Client: How does a nanobody grip a helical surface where leucines and aromatic rings lie among arginines, lysine and polar side chains? Covering greasy groups pays, but stripping water from charges costs. The target is a Complex 1 LYR protein domain-containing protein from Agaricomycetes.

Target sequence: MVNPPSRQHILHLYGSTLRAAKSFSSYNFRNYFVQRTRENFRNMQAEQDPGKLSHAYNEAVKELAVLRRSAMVNQLYGGWRLAVEEQSEVRERGEN

Starting nanobody: EVQLVESGGGLVQAGGSLRLSCVASGIGAGLDFMAWYRQPPGNERDWVATIIDDGTNYADSVKGRFTVSRDNAKNTLYLQMNSLEPEDTATYYCWDVEKDIWGQGTLVTVSS

Consultant: All structures and outcomes here are computed, with no experiment behind them. Numbering runs sequentially along each chain, not by an antibody scheme. The starting nanobody, our first running best, has no reliably predicted position on the target.

Client: Is the Ile52Thr mutant, in CDR2, expected to keep, gain or lose binding?

Consultant: It is expected to keep about the same binding. The smaller, polar threonine finds no steady partner on the target, and there is no dependable picture of the isoleucine to compare it with. Ile52 stays.

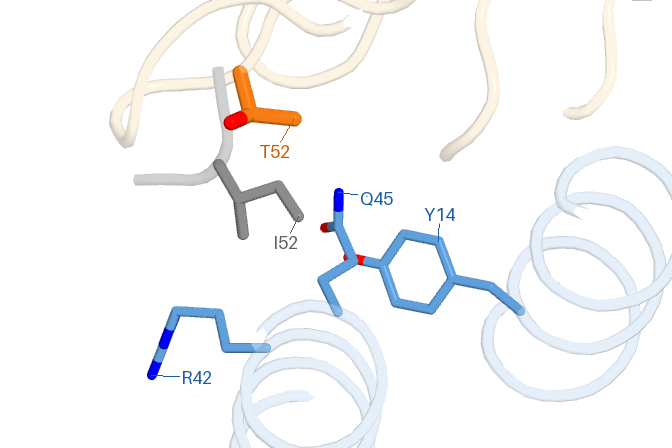
Ile52Thr is shown with the old side chain gray, the new one orange, and target Tyr14, Arg42 and Gln45 blue. Throughout, dashed lines are the polar contacts of just the one model drawn; the text follows the consensus of the predictions, so the two can differ.

Client: Does Phe33Met + Glu98Gln, in CDR1 and CDR3, make it bind better?

Consultant: No, it is predicted to bind worse. The pair removes an aromatic ring and a negative charge together. Neither design docks convincingly, so contacts cannot say which loss matters, and both replacements are dropped.

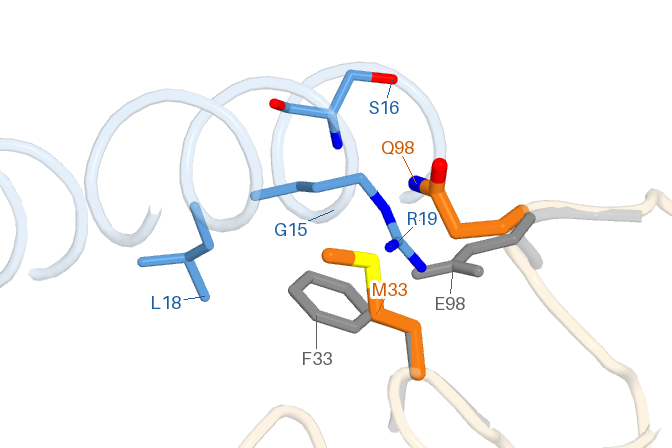
Phe33Met + Glu98Gln appears near target Gly15, Ser16, Leu18 and Arg19, with the old binder laid onto the new pose.

Client: Would Glu98Asp alone make binding worse or better?

Consultant: Worse, by prediction. Aspartate keeps the charge on a chain one carbon shorter, so reach may matter, though no trustworthy structure supports that inference. The starting design remains the running best.

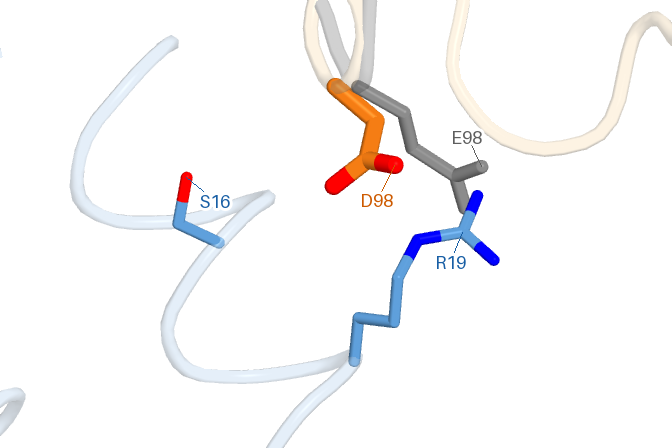
Glu98Asp appears near target Ser16 and Arg19, with the old binder laid onto the new pose.

Client: Tell me whether Val97Leu, in CDR3, gains or loses affinity.

Consultant: It gains predicted affinity, and the nanobody now takes a definite position, with Leu97 resting against target Leu11 and Tyr14. Leucine extends farther than valine, and probably reaches this hydrophobic patch better. This mutant becomes the running best.

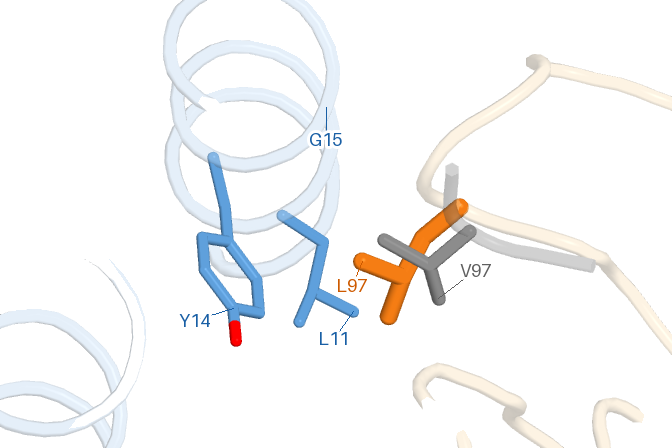
Val97Leu is shown with target Leu11, Tyr14 and Gly15.

Client: After Asp100Thr, also in CDR3, does it bind more or less avidly?

Consultant: Less avidly, the prediction suggests. Binder Asp100 lies against target His12, whereas the threonine mutant has no clear placement. A carboxylate may suit that histidine better than a neutral, branched side chain does. Asp100 stays.

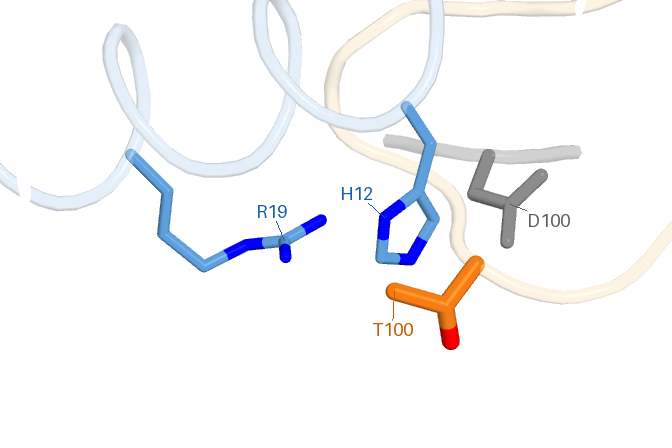
Asp100Thr is shown with target His12 and Arg19.

Client: Classify the effect of Leu97Glu on affinity: enhancing, neutral or detrimental?

Consultant: Detrimental, as modelled. Leucine's packing against target Leu11 and Tyr14 gives way to an uncertain docking. Burying a charge on that greasy patch is probably costly, and Leu97 is kept.

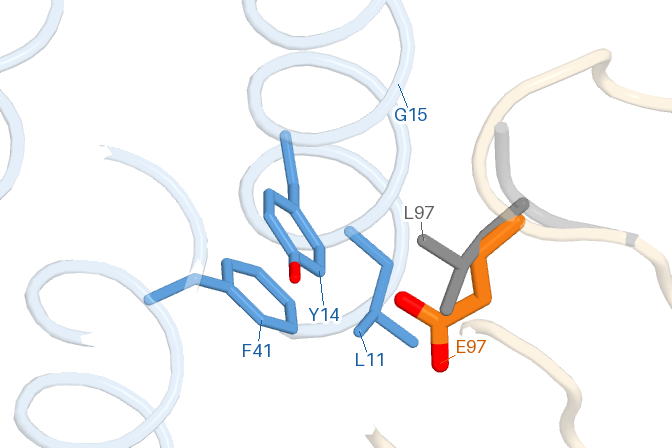
Leu97Glu is laid onto the earlier design's pose beside target Leu11, Tyr14, Gly15 and Phe41.

Client: Is Leu97Lys expected to keep, gain or lose binding?

Consultant: It is expected to lose a great deal, and is dropped. No dependable arrangement replaces leucine's contact with target Leu11 and Tyr14. Since both charges fare poorly, the likely trouble is charge itself, whatever its sign.

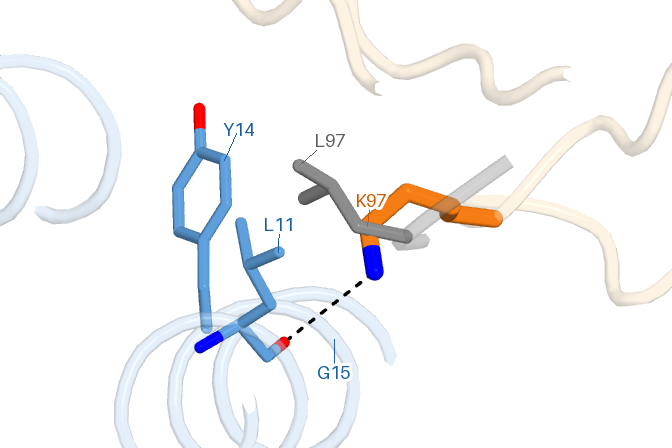
Leu97Lys is shown with target Leu11, Tyr14 and Gly15.

Client: Does Thr50Val, in CDR2, improve binding?

Consultant: No, predicted binding falls sharply. Binder Thr50 only grazes target Leu11 and Gln45, yet exchanging its hydroxyl for a methyl leaves the docking unresolved. Such light contacts do not explain the loss; perhaps the hydroxyl supports the nanobody's own structure. Thr50 stays.

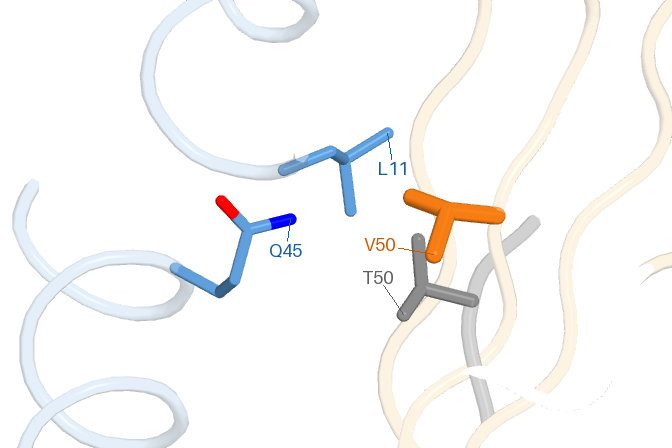
Thr50Val is shown with target Leu11 and Gln45.

Client: Would Trp95Tyr + Glu98Asn, both in CDR3, make binding worse or better?

Consultant: Far worse in the prediction, with no settled placement. In the running best, Trp95 covers target Gln8, Leu11 and His12. Binder Glu98 lies against target Lys22, forms a salt bridge with it, and makes a backbone hydrogen bond to target Arg19. Either the smaller ring or the lost charge could be responsible, and neither replacement is kept.

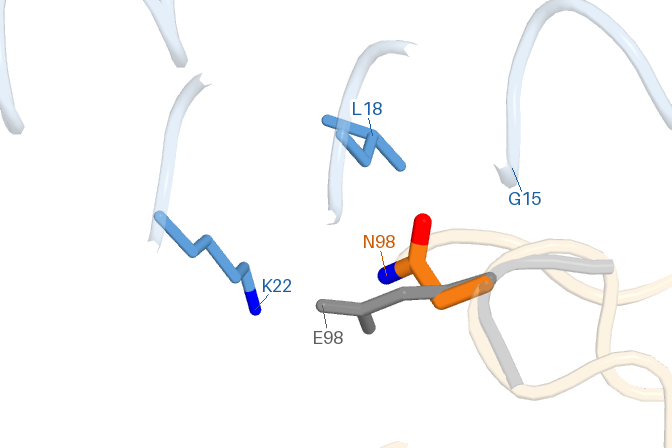
Glu98Asn appears beside target Gly15, Leu18 and Lys22, with the mutant laid onto the earlier design's pose.

Client: Tell me whether Ile52Glu gains or loses affinity.

Consultant: It gains a great deal of predicted affinity. Isoleucine leans on target Tyr14 and Phe41. Glutamate gives up Phe41 but still lies against Tyr14, hydrogen bonds to it, and forms a salt bridge with target Arg42. Its length and charge plausibly supply what threonine, tried on the starting design, lacks.

Elsewhere, binder Asp32 pairs with target Lys22, binder Phe33 meets target Gly15, and binder Asp100 hydrogen bonds to target His12, while the backbone bond from binder Glu98 to target Arg19 disappears. The running best now carries Ile52Glu + Val97Leu.

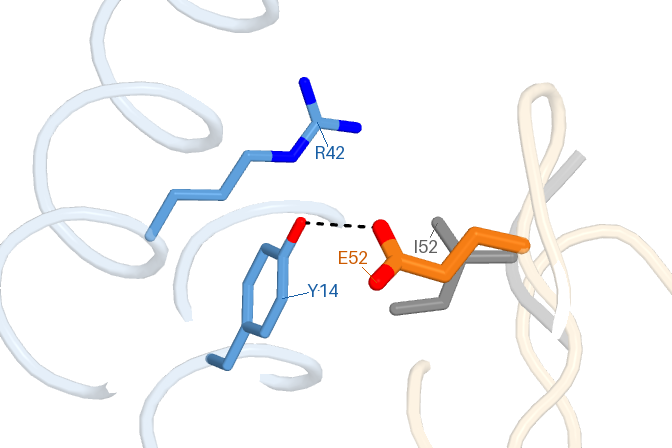
Ile52Glu appears near target Tyr14 and Arg42, with the old binder laid onto the new pose.

Client: After Phe33Gly, does it bind more or less avidly?

Consultant: Much less avidly, as modelled. The phenyl ring covers target Tyr14, Gly15 and Leu18, and without it the nanobody cannot be placed with confidence. Glycine removes that packing surface and may also loosen CDR1. Phe33 stays.

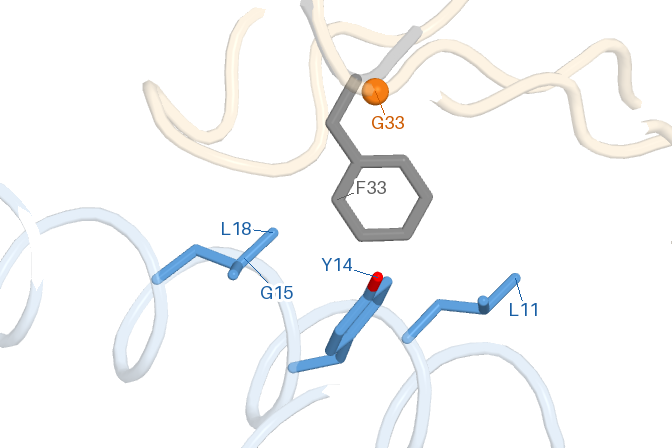
Phe33Gly is shown with target Leu11, Tyr14, Gly15 and Leu18.

Client: Classify Asp54Gln, in CDR2: enhancing, neutral or detrimental?

Consultant: Detrimental to predicted affinity. Aspartate forms a salt bridge with target Arg42, while neutral glutamine makes no lasting contact. The missing charge pair is the likely cause, and Asp54 is kept.

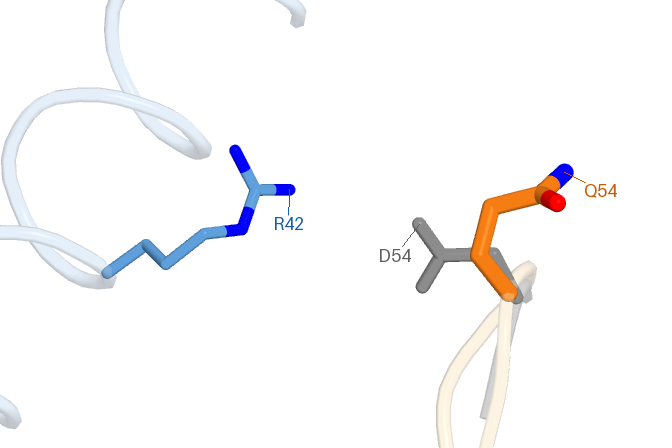
Asp54Gln is shown with target Arg42.

Client: Is Trp95His expected to keep, gain or lose binding?

Consultant: It is expected to lose heavily. Tryptophan spans target Gln8, Leu11 and His12, but the smaller, more polar histidine holds none of them steadily. Binder Trp47, in the framework, picks up target Leu11 without making good the loss. This single replacement suggests that the broad indole ring matters in itself, and Trp95 stays.

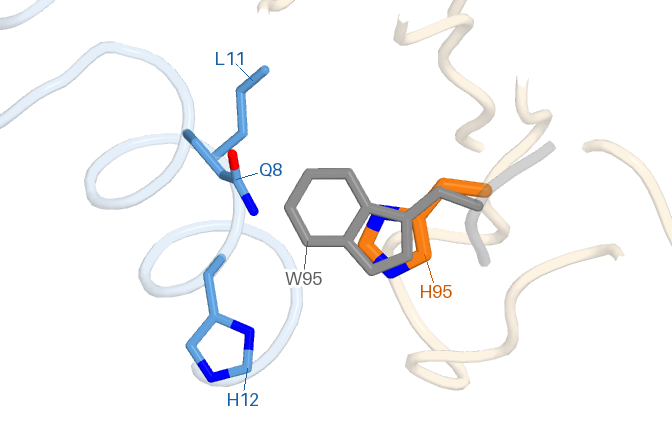
Trp95His is shown with target Gln8, Leu11 and His12.

Client: Does Leu97Glu improve binding now that the binder carries Glu52?

Consultant: No, predicted binding is far worse. Leu97 here sits against target Leu11, and the glutamate mutant again has no reliable placement. An acid seems unsuited to this nonpolar spot, even on a target rich in basic residues. Leu97 stays.

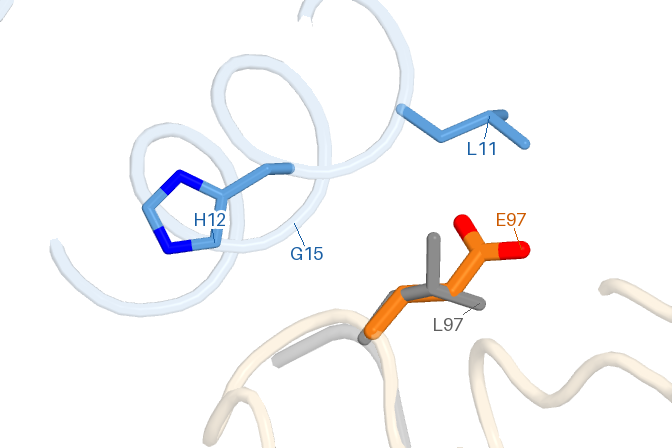
Leu97Glu is laid onto the earlier design's pose beside target Leu11, His12 and Gly15.

Client: Would Leu97His make binding worse or better?

Consultant: Far worse, by prediction, so it is dropped. Leucine's contact with target Leu11 gives way to an ill-defined complex. Histidine is mostly uncharged, which suggests that polarity or shape also counts here.

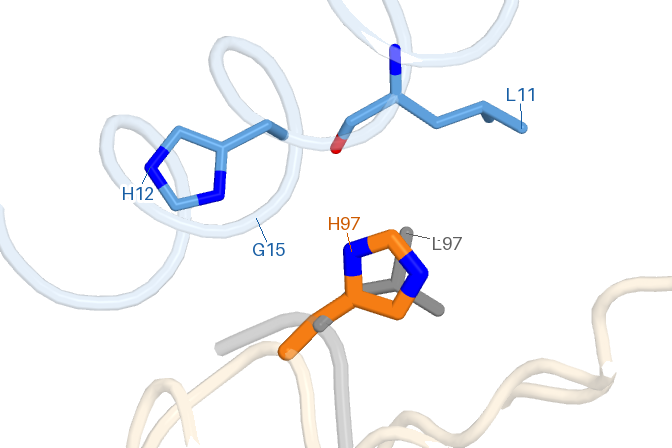
Leu97His is shown with target Leu11, His12 and Gly15.

Client: Tell me whether Phe33Tyr + Lys99Leu, in CDR1 and CDR3, gains or loses affinity.

Consultant: It gains computed affinity. Tyr33 keeps the ring against target Tyr14 and Leu18, though no longer Gly15. Leu99, like the lysine before it, only brushes target Arg19. Binder Asp54 gains a salt bridge with target Arg38, and binder Glu98 loses its packing against target Leu18.

Removing a positive charge near an arginine may help, as may the added hydroxyl, but neither replacement is tested alone. Both join the running best.

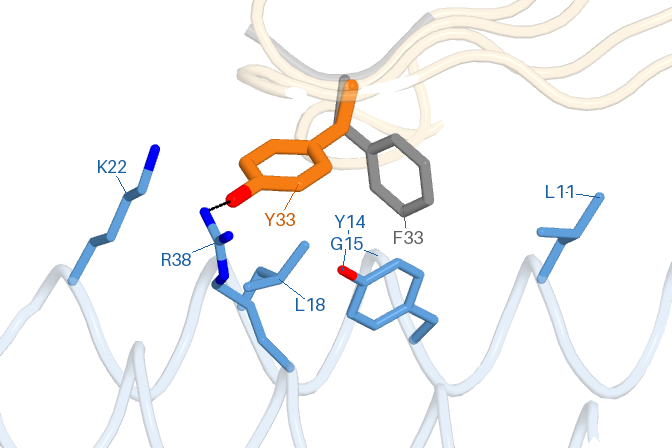
Phe33Tyr is shown with target Leu11, Tyr14, Gly15, Leu18, Lys22 and Arg38.

Client: After Asp53Gln, in CDR2, does it bind more or less avidly?

Consultant: Apparently neither; predicted binding looks about the same. Aspartate's salt bridge with target Arg38 goes, and glutamine finds no regular partner. Binder Glu52 takes up Arg38 instead, which may compensate. The running best keeps Asp53.

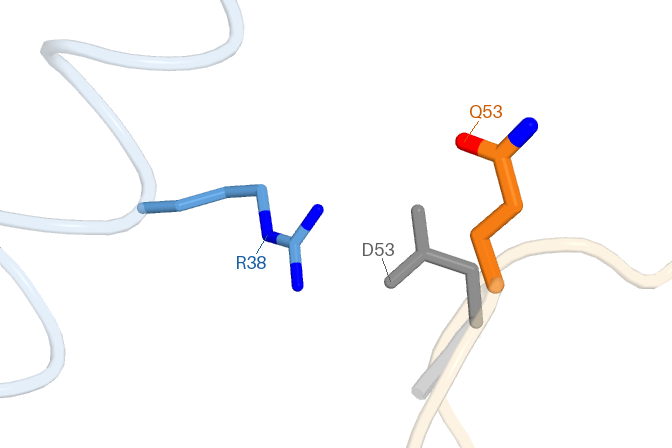
Asp53Gln is shown with target Arg38.

Client: Which design is best overall?

Consultant: The one carrying Phe33Tyr + Ile52Glu + Val97Leu + Lys99Leu. It is predicted to bind far better than the start, with a confidently modelled interface.

Final sequence: EVQLVESGGGLVQAGGSLRLSCVASGIGAGLDYMAWYRQPPGNERDWVATIEDDGTNYADSVKGRFTVSRDNAKNTLYLQMNSLEPEDTATYYCWDLELDIWGQGTLVTVSS

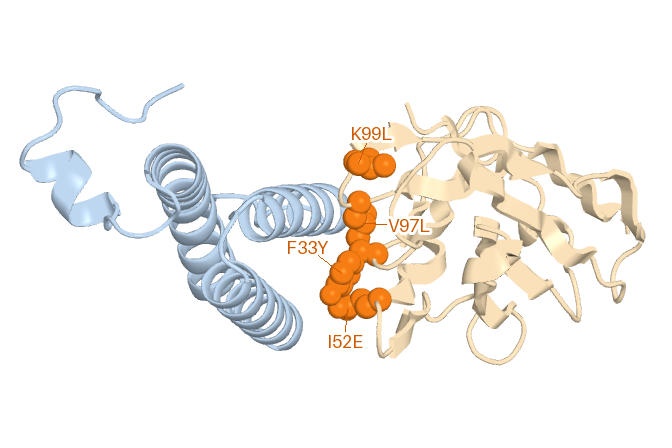
The final complex shows the target in pale blue and the binder in pale orange, with side chains that differ from the start as orange spheres.

Client: What does this target want from a binder?

Consultant: The predictions favor a hydrophobic centre bordered by acids. In the centre, they favor tryptophan at binder position 95 over target Gln8, Leu11 and His12, leucine at 97 against target Leu11, and an aromatic ring at 33 against target Tyr14 and Leu18. The binder's framework adds Tyr37 and Trp102 on target Gln8, and Trp47 on target Arg7, though no replacement tests these.

Around that centre, they favor binder Glu52 hydrogen bonding to target Tyr14, and binder Asp54 pairing with a target arginine, which is Arg38 in the final design. Binder Asp53 shares that partner but appears more dispensable. Binder Asp32 and Glu98 pair with target Lys22, and binder Asp100 hydrogen bonds to target His12.

On the binder, the predictions argue against charged or polar residues at 97, a smaller ring at 95, removing the ring at 33, shortening Glu98, neutralizing Asp54 or Asp100, and valine at 50. They favor acids where a basic or hydrogen-bonding partner is within reach, and nonpolar side chains over the target's Leu11.